Nanobody mutations against a Paraburkholderia sugar ABC transporter ATPase

The target is a sugar ABC transporter ATPase from Paraburkholderia, and the sequence used here may be just one domain of it. The site combines a helix near the C-terminus, which presents charged, aromatic and small side chains, with strand residues that lie mostly at the N-terminus.

Target sequence: MIYASSARSASSIANCLEGRLPRVHTSRDGNTTELSVGSRPDESYFVTLTPNGHGSVIRVTHGASASNDPPEEELRYAVARCTT

Starting nanobody (VHH): EVQLVESGGGLVQAGGSLRLFCAASGFKGELIAWAWLRQAPGKRREWVADIFFTGVMMYADSVKDRFTISRDNAKNTVSLQMNSLKPEDTAIYFCARVEKTGGSTQWTPENVRTYWGQGTQVTVSS

The predicted pose of the binder on its target:
């Protein structure tokens, strides 16, 4: 489980993550953008982007499976690049 | 020779605070990030927090709003302010320094090198 904040918009962050992570599926529910990372039904991560002021709060959770593709360290690096 | 030295660990009562420090010397590589990880008895090593050279900070959910990572680039140090400590925070805390190893624009495990300190014990009594 990972928490980060960013001055970038949720749409900007989502677009960046789609370009850097494998097999991303993006959905929107109200003000929340959720990205799944990995193939169904074995998604490794779910990334939730919530507006906070002019920026966004980023939360990442592990999927239900034991899959770690990509490794969590690589996911954190992608999030770091997409939130600066 | 590169060296990471942690300090600031100790015994503290629940609800108390500690500040951990990590000083780096001898490093010549391009800094990507500092990290803190911890290992509790009988558990695997757990990531706690990162601060990237850009200033981006990330926290594990379990420490968000209680812990604050910060750095001093001039002194080549990173610190972890730990507030509202709980017995569950009891662990050996490790400093890590992540450096870039090549010309790639990707920050993947293949393109970085991580150096570790020896750890400092934090014990939170109830």
């Amino acid at each position: 489980m990972i928490y980060a904040s960013s001055a970038r918009s949720a749409s900007s962050i989502a677009n960046c993550l789609e370009g850097r992570l494998p097999r991303v599926h993006t959905s929107r529910d109200g003000n929340t953008t959720e990205l799944s990372v990995g193939s169904r039904p074995d998604e490794s991560y779910f990334v939730t982007l919530t507006p906070n002021g002019h920026g966004s709060v980023i939360r990442v959770t592990h999927g239900a499976s034991a899959s770690n593709d990509p490794p969590e360290e690589e996911l954190r690096y992608a999030v770091a690049r997409c939130t600066t | 020779e590169v060296q990471l030295v942690e300090s600031g660990g100790g015994l503290v009562q629940a609800g108390g605070s500690l500040r951990l420090f990590c000083a780096a010397s001898g490093f010549k590589g391009e800094l990507i990030a500092w990290a803190w990880l911890r290992q509790a008895p009988g558990k695997r090593r757990e990531w706690v927090a990162d601060i990237f050279f850009t200033g981006v900070m990330m926290y594990a959910d379990s420490v968000k709003d209680r812990f604050t990572i910060s750095r001093d680039n001039a002194k080549n140090t990173v610190s972890l302010q730990m507030n509202s400590l709980k017995p569950e925070d009891t662990a050996i805390y490790f400093c890590a320094r992540v450096e870039k190893t090549g010309g790639s624009t990707q920050w993947t495990p293949e393109n970085v090198r991580t150096y570790w300190g020896q750890g400092t014990q934090v014990t939170v009594s109830s």

All structures and binding effects described here are computed, not measured. Residues are numbered sequentially along each chain, not by an antibody scheme.

The starting design is the first reference. In its CDR2, Asp50 forms a salt bridge with target Arg76, while Phe52, Thr54, Val56 and Met58 lie along the target from Arg76 to Thr84. Binder Tyr59 pairs its backbone with that of target Tyr3. Framework residues Trp47, Asp61 and Lys64 meet the N-terminal strand, and CDR3 reaches target Glu74, Tyr77 and Arg81.

Round 1. With V56H/M58A, the binder likely ranks far below the reference. In the reference, binder Val56 rests on target Thr84, and Met58 spans target Ile2, Arg76, Val79 and Ala80. The variant cannot be placed reliably, so its contacts are unknown. Alanine removes most of a side chain that links strand and helix, and histidine adds a polar ring nearby. Either could be responsible.

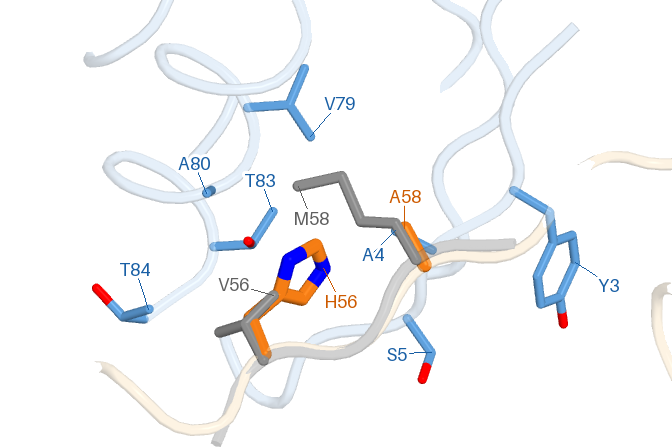
V56H/M58A laid onto the reference pose, with old side chains gray, new ones orange and target residues, including Val79, Ala80 and Thr84, blue. These views use one predicted model apiece and draw its polar contacts as dashes; the description keeps to bonds found in a majority of the models.

Round 2. V56I/Y59N seems to hurt predicted binding badly. Before the change, binder Val56 touches target Thr84 and Tyr59 shares a backbone hydrogen bond with target Tyr3. Afterwards there is no dependable model of the complex. Isoleucine may crowd the end of the helix, or asparagine, a poor strand former, may unsettle the backbone pairing. The two effects cannot be separated.

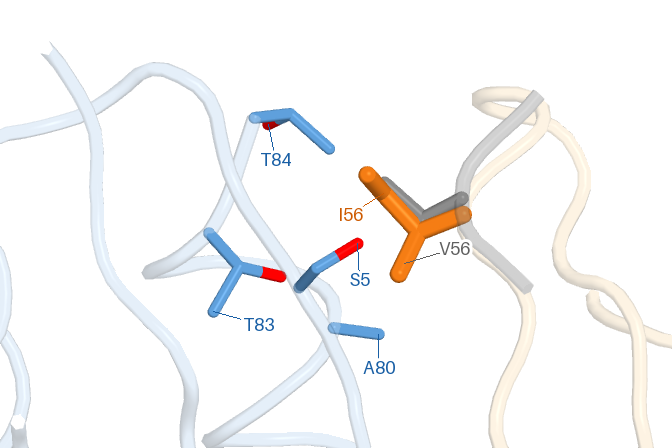
V56I beside target Ser5, Ala80, Thr83 and Thr84.

Round 3. The T108S/V112L form is predicted to grip the target about as tightly as the reference. Binder Thr108 leans on target Glu74, whereas the smaller serine finds no lasting partner. Leu112 meets target Tyr77 as valine does, and binder Asp61 gains a hydrogen bond to the backbone of target Met1. The Thr108 contact appears to be worth little, unless the other changes offset its loss. Neither mutation is kept.

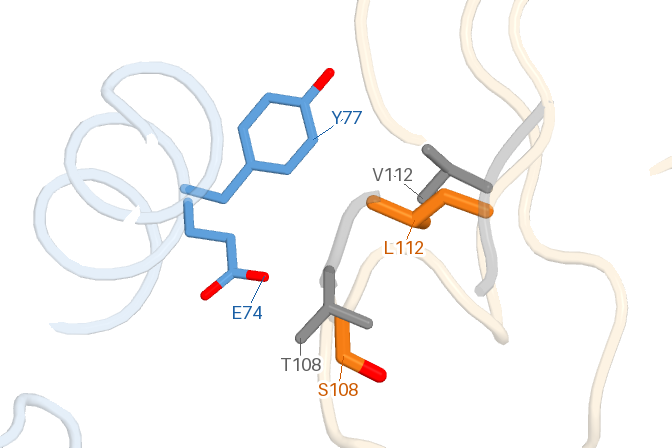
T108S/V112L with target Glu74 and Tyr77.

Round 4. With P109G, the binder likely ranks alongside the reference. Binder Pro109 only grazes target Glu73 and Glu74. Glycine, which has the backbone NH that proline lacks, makes a main-chain hydrogen bond to Glu74. Hydrogen bonds also appear from binder Thr54 to target Thr84 and from binder Asp61 to the target Met1 backbone. They bring no net gain, perhaps because they replace bonds to water or because glycine loosens the loop. The reference stands.

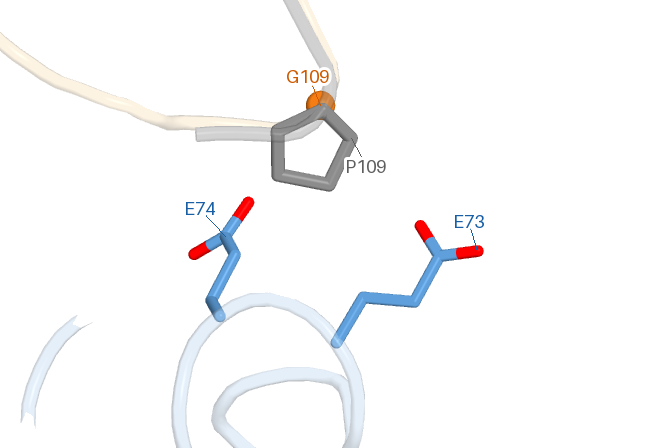
P109G next to target Glu73 and Glu74.

Round 5. Y59V/T108A seems not to matter for predicted binding. Binder Val59 retains the backbone hydrogen bond to target Tyr3 and adds some packing against that residue, while Ala108 gives up threonine's contact with target Glu74. Valine suits an extended strand, which may be why it can stand in for tyrosine, and the Thr108 contact again looks dispensable. The pair is not carried forward.

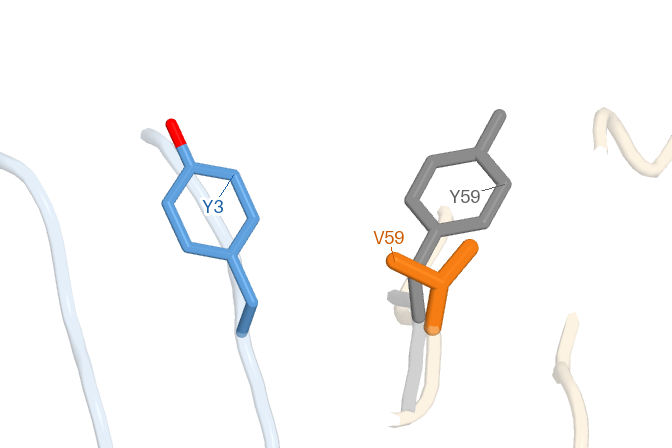
Y59V alongside target Tyr3.

Round 6. The F52L/T54S form is expected to hold the target far less tightly. In the reference, binder Phe52 lies against target Tyr77 and Ala80, and Thr54 against target Thr84. The variant has no trustworthy bound arrangement. Both mutations look conservative, but both remove nonpolar surface. A flat ring can cover the space over a small alanine while meeting a neighboring tyrosine, and leucine may do this poorly, although the lost threonine methyl could also matter.

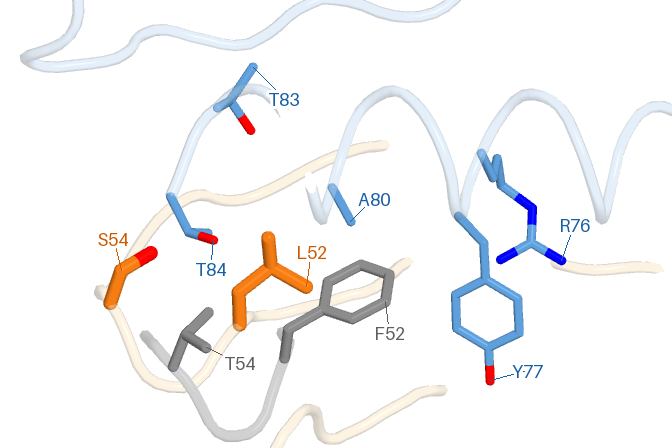
F52L/T54S facing target Tyr77, Ala80 and Thr84.

Round 7. With F52M/V56M, the binder is predicted to fall far below the reference. No convincing complex emerges to show what becomes of the Phe52 contacts with target Tyr77 and Ala80, or the Val56 contact with target Thr84. Methionine keeps both binder positions hydrophobic but replaces a ring and a compact branch with flexible chains. This suggests that shape matters at one or both.

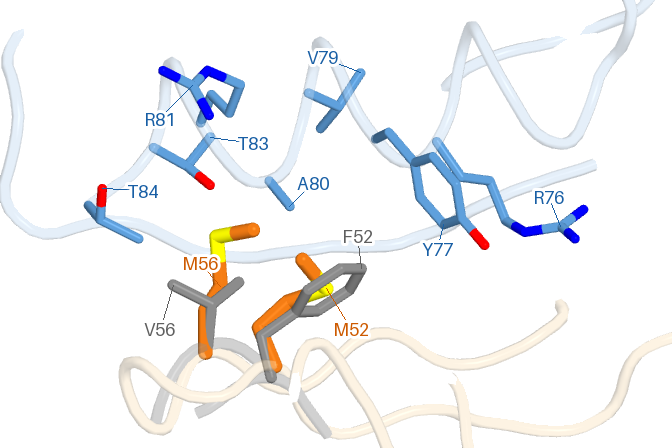
F52M/V56M superimposed on the reference pose, near target Tyr77, Ala80 and Thr84.

Round 8. T105I appears to leave predicted binding unchanged. Binder Thr105 hydrogen-bonds to target Arg81 through its backbone, and Ile105 does the same. A main-chain contact has no need of the threonine hydroxyl, which probably explains the tolerance. Threonine stays in the reference.

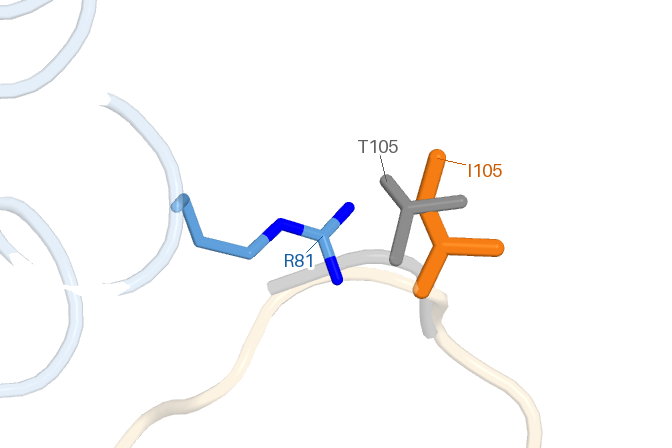
T105I with target Arg81.

Round 9. The D50E/F52N form is modelled as gripping the target much more weakly. The reference has binder Asp50 paired with target Arg76 and Phe52 covering target Tyr77 and Ala80, but the variant's position on the target is uncertain. Glutamate preserves the charge, yet its extra methylene may misalign the salt bridge. Asparagine puts a small polar amide where an aromatic ring sat. The loss could come from either or both.

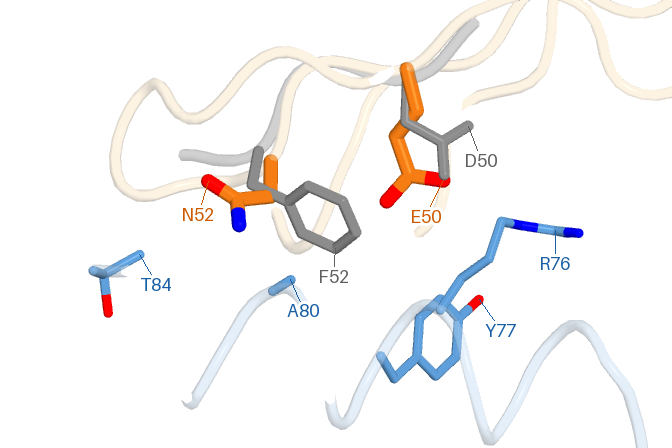
D50E/F52N laid onto the reference pose, with target Arg76, Tyr77 and Ala80.

Round 10. With V56W/W107E, the binder likely ranks far beneath the reference. Binder Val56 normally meets target Thr84, and Trp107 lies against target Tyr77 and Arg81. No reliable contacts can be read for their replacements. Glutamate could in principle pair with Arg81, but it sacrifices the broad indole face that suits both tyrosine and arginine. Tryptophan at 56 may also be too bulky. The starting design remains the reference.

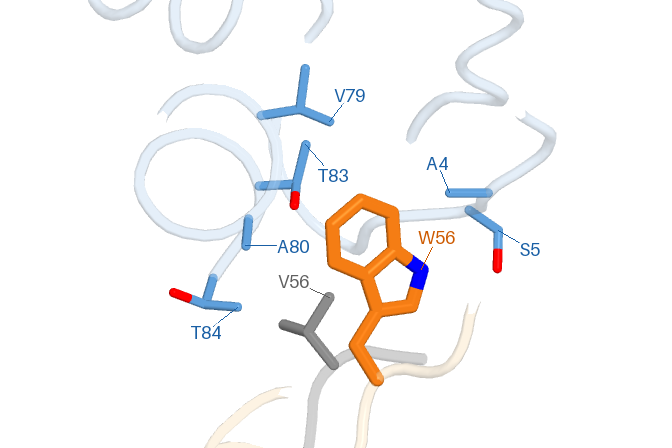
V56W among target Ala4, Ser5, Ala80, Thr83 and Thr84.

Round 11. P109I seems to help predicted binding greatly. Where proline only brushes target Glu73 and Glu74, binder Ile109 settles against target Pro71 and Glu74 and makes a backbone hydrogen bond to Glu74. Binder Thr54 gains a hydrogen bond to target Thr84, and Asp61 gains one to the target Met1 backbone.

Glycine produces these same hydrogen bonds in round 4 without benefit, so the isoleucine side chain is the likely difference. It can cover the nonpolar ring of Pro71 and the aliphatic stem of Glu74, and its branching may steady the loop. The P109I design becomes the reference.

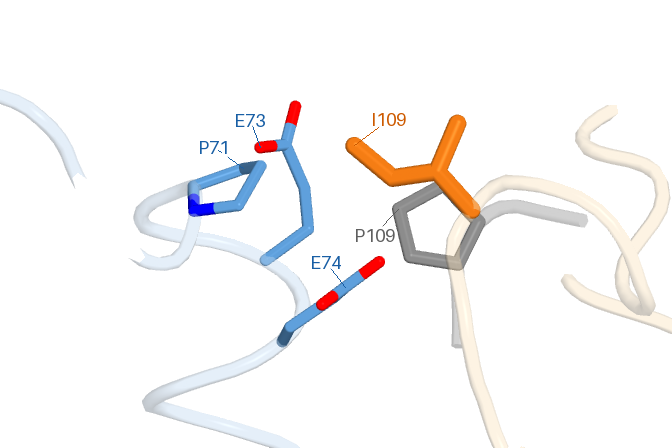
P109I beside target Pro71, Glu73 and Glu74.

Round 12. The Y59M form is computed to hold the target about as tightly as the new reference. Binder Met59 keeps the backbone pairing with target Tyr3, and the bond from binder Asp61 to target Met1 becomes one between the two backbones. As with valine earlier, the main chain appears to do the work here, with no need for an aromatic ring. Tyrosine is retained.

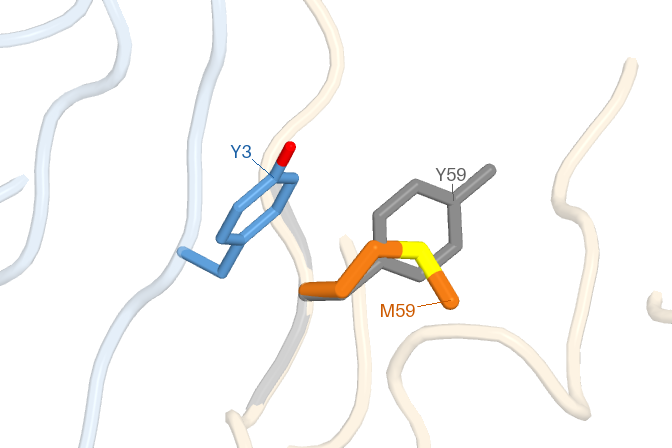
Y59M next to target Tyr3.

Round 13. With M58I, the binder is expected to rank level with the reference. In this reference, binder Met58 reaches target Ile2, Ala4, Arg76 and Val79, while the shorter isoleucine reaches only Ala4 and Arg76. Binder Asp61 gains a backbone pairing with target Met1, and Thr54 loses its hydrogen bond to target Thr84. Methionine's full reach seems unnecessary when a hydrophobic residue of similar volume replaces it. The mutation is not adopted.

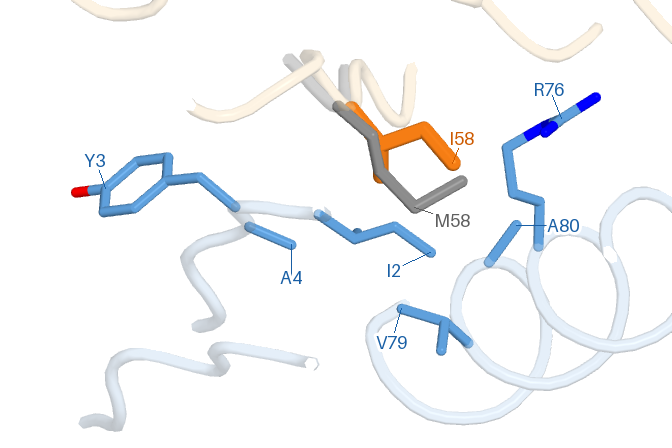
M58I amid target Ile2, Ala4, Arg76 and Val79.

Round 14. M58W/Q106F seems to weaken predicted binding severely. In the reference, binder Met58 sits between the target's strand and helix, and Gln106 scarcely reaches target Arg81. The variant yields no credible placement. An indole may be too large for the space around target Ile2, Ala4, Arg76 and Val79, though a disturbance of CDR3 by Phe106 cannot be excluded. Both mutations are dropped.

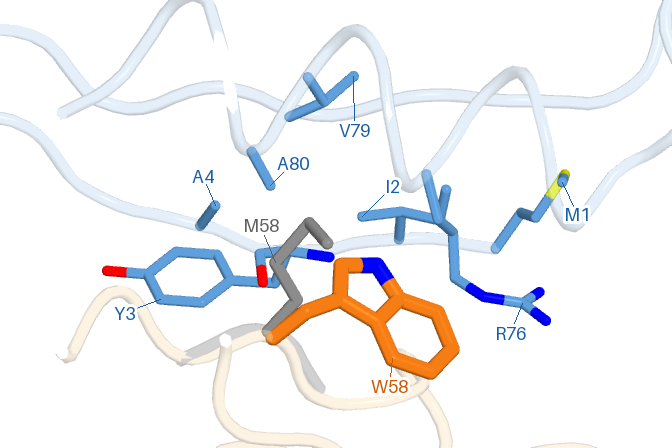
M58W overlaid on the reference pose, with target Ile2, Ala4, Arg76 and Val79.

Round 15. The M57I/V98I form is predicted to grip the target more tightly. Both before and after, binder residue 57 only skims target Tyr3 and Ala4, and residue 98 makes marginal contact with target Tyr77, so the contacts do not explain the gain. Better packing within the nanobody is one possibility, and neither mutation can be credited alone. Both join P109I in the reference.

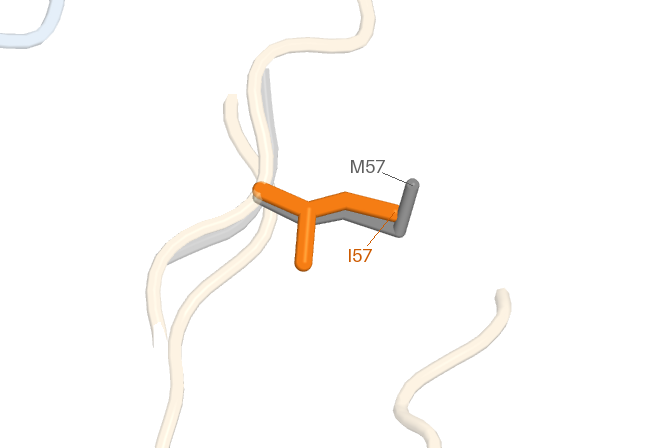
M57I, with no target residue near enough to be drawn.

Round 16. With M58L/K100L, the binder likely ranks above the reference. Binder Leu58 keeps methionine's contact with target Arg76 but not those with Ile2, Ala4 and Val79. Binder position 100 has no persistent target contact as either lysine or leucine. Again the contacts do not account for the result. Leucine has less flexibility to lose on binding than methionine, and removing a lysine might ease the approach to an arginine-bearing helix, but neither idea is tested separately. Both mutations are kept.

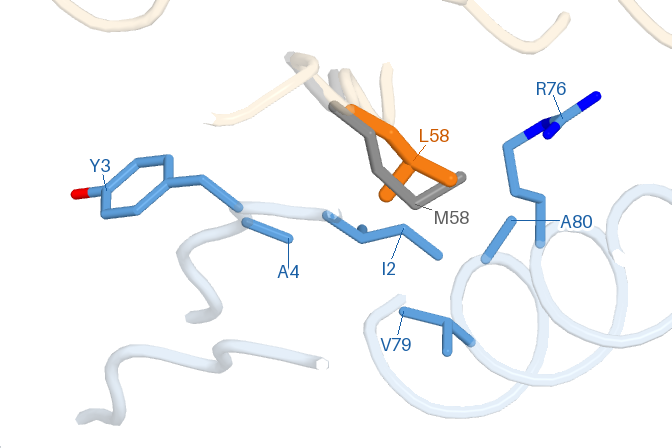
M58L among target Ile2, Ala4, Arg76 and Val79.

The best design overall is this last one, M57I/M58L/V98I/K100L/P109I. It is predicted to bind far better than the start, and its interface is modelled with confidence. In that model, binder Ile98 rests against target Tyr77, and Val56 touches target Ala80 as well as Thr84.

Final sequence: EVQLVESGGGLVQAGGSLRLFCAASGFKGELIAWAWLRQAPGKRREWVADIFFTGVILYADSVKDRFTISRDNAKNTVSLQMNSLKPEDTAIYFCARIELTGGSTQWTIENVRTYWGQGTQVTVSS

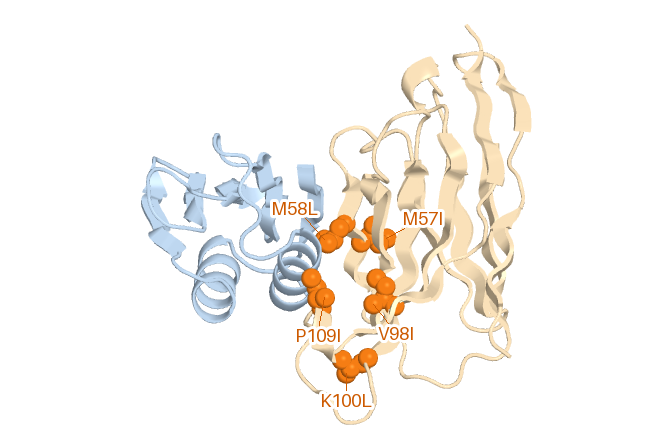
The whole final complex, with the target pale blue, the binder pale orange and the M57I/M58L/V98I/K100L/P109I side chains as orange spheres.

Against this target, the predictions favor a binder that covers the helix with well-fitted nonpolar side chains. Binder Phe52 and Trp107 supply aromatic surface over target Tyr77, Ala80 and Arg81, with Ile98 and Val112 also meeting Tyr77 and compact Thr54 and Val56 at Thr84. Target Arg76 takes an acidic partner, Asp50, and packing from Trp47 and a medium-sized hydrophobic residue at 58. On the strands, binder position 59 needs to maintain its backbone pairing with target Tyr3, as tyrosine, valine and methionine all do, while Asp61 engages target Met1 and Arg59.

The clearest single preference is for isoleucine at binder position 109, against target Pro71 and Glu74. M57I/V98I and M58L/K100L are favored as pairs, and the changes tried at 105, 108 and 112 make little difference. Binder Glu110 ends up near the like charge of target Glu74, a possible liability that remains untested.

The predictions argue against replacing Phe52 or Val56, or making position 58 very small or very large, and they suggest caution with D50E, T54S, Y59N, Q106F and W107E. All of these warnings rest on double mutants, so the blame is shared. Extra hydrogen bonds alone do not ensure better predicted binding here, and the fit of the side chain appears to count for more.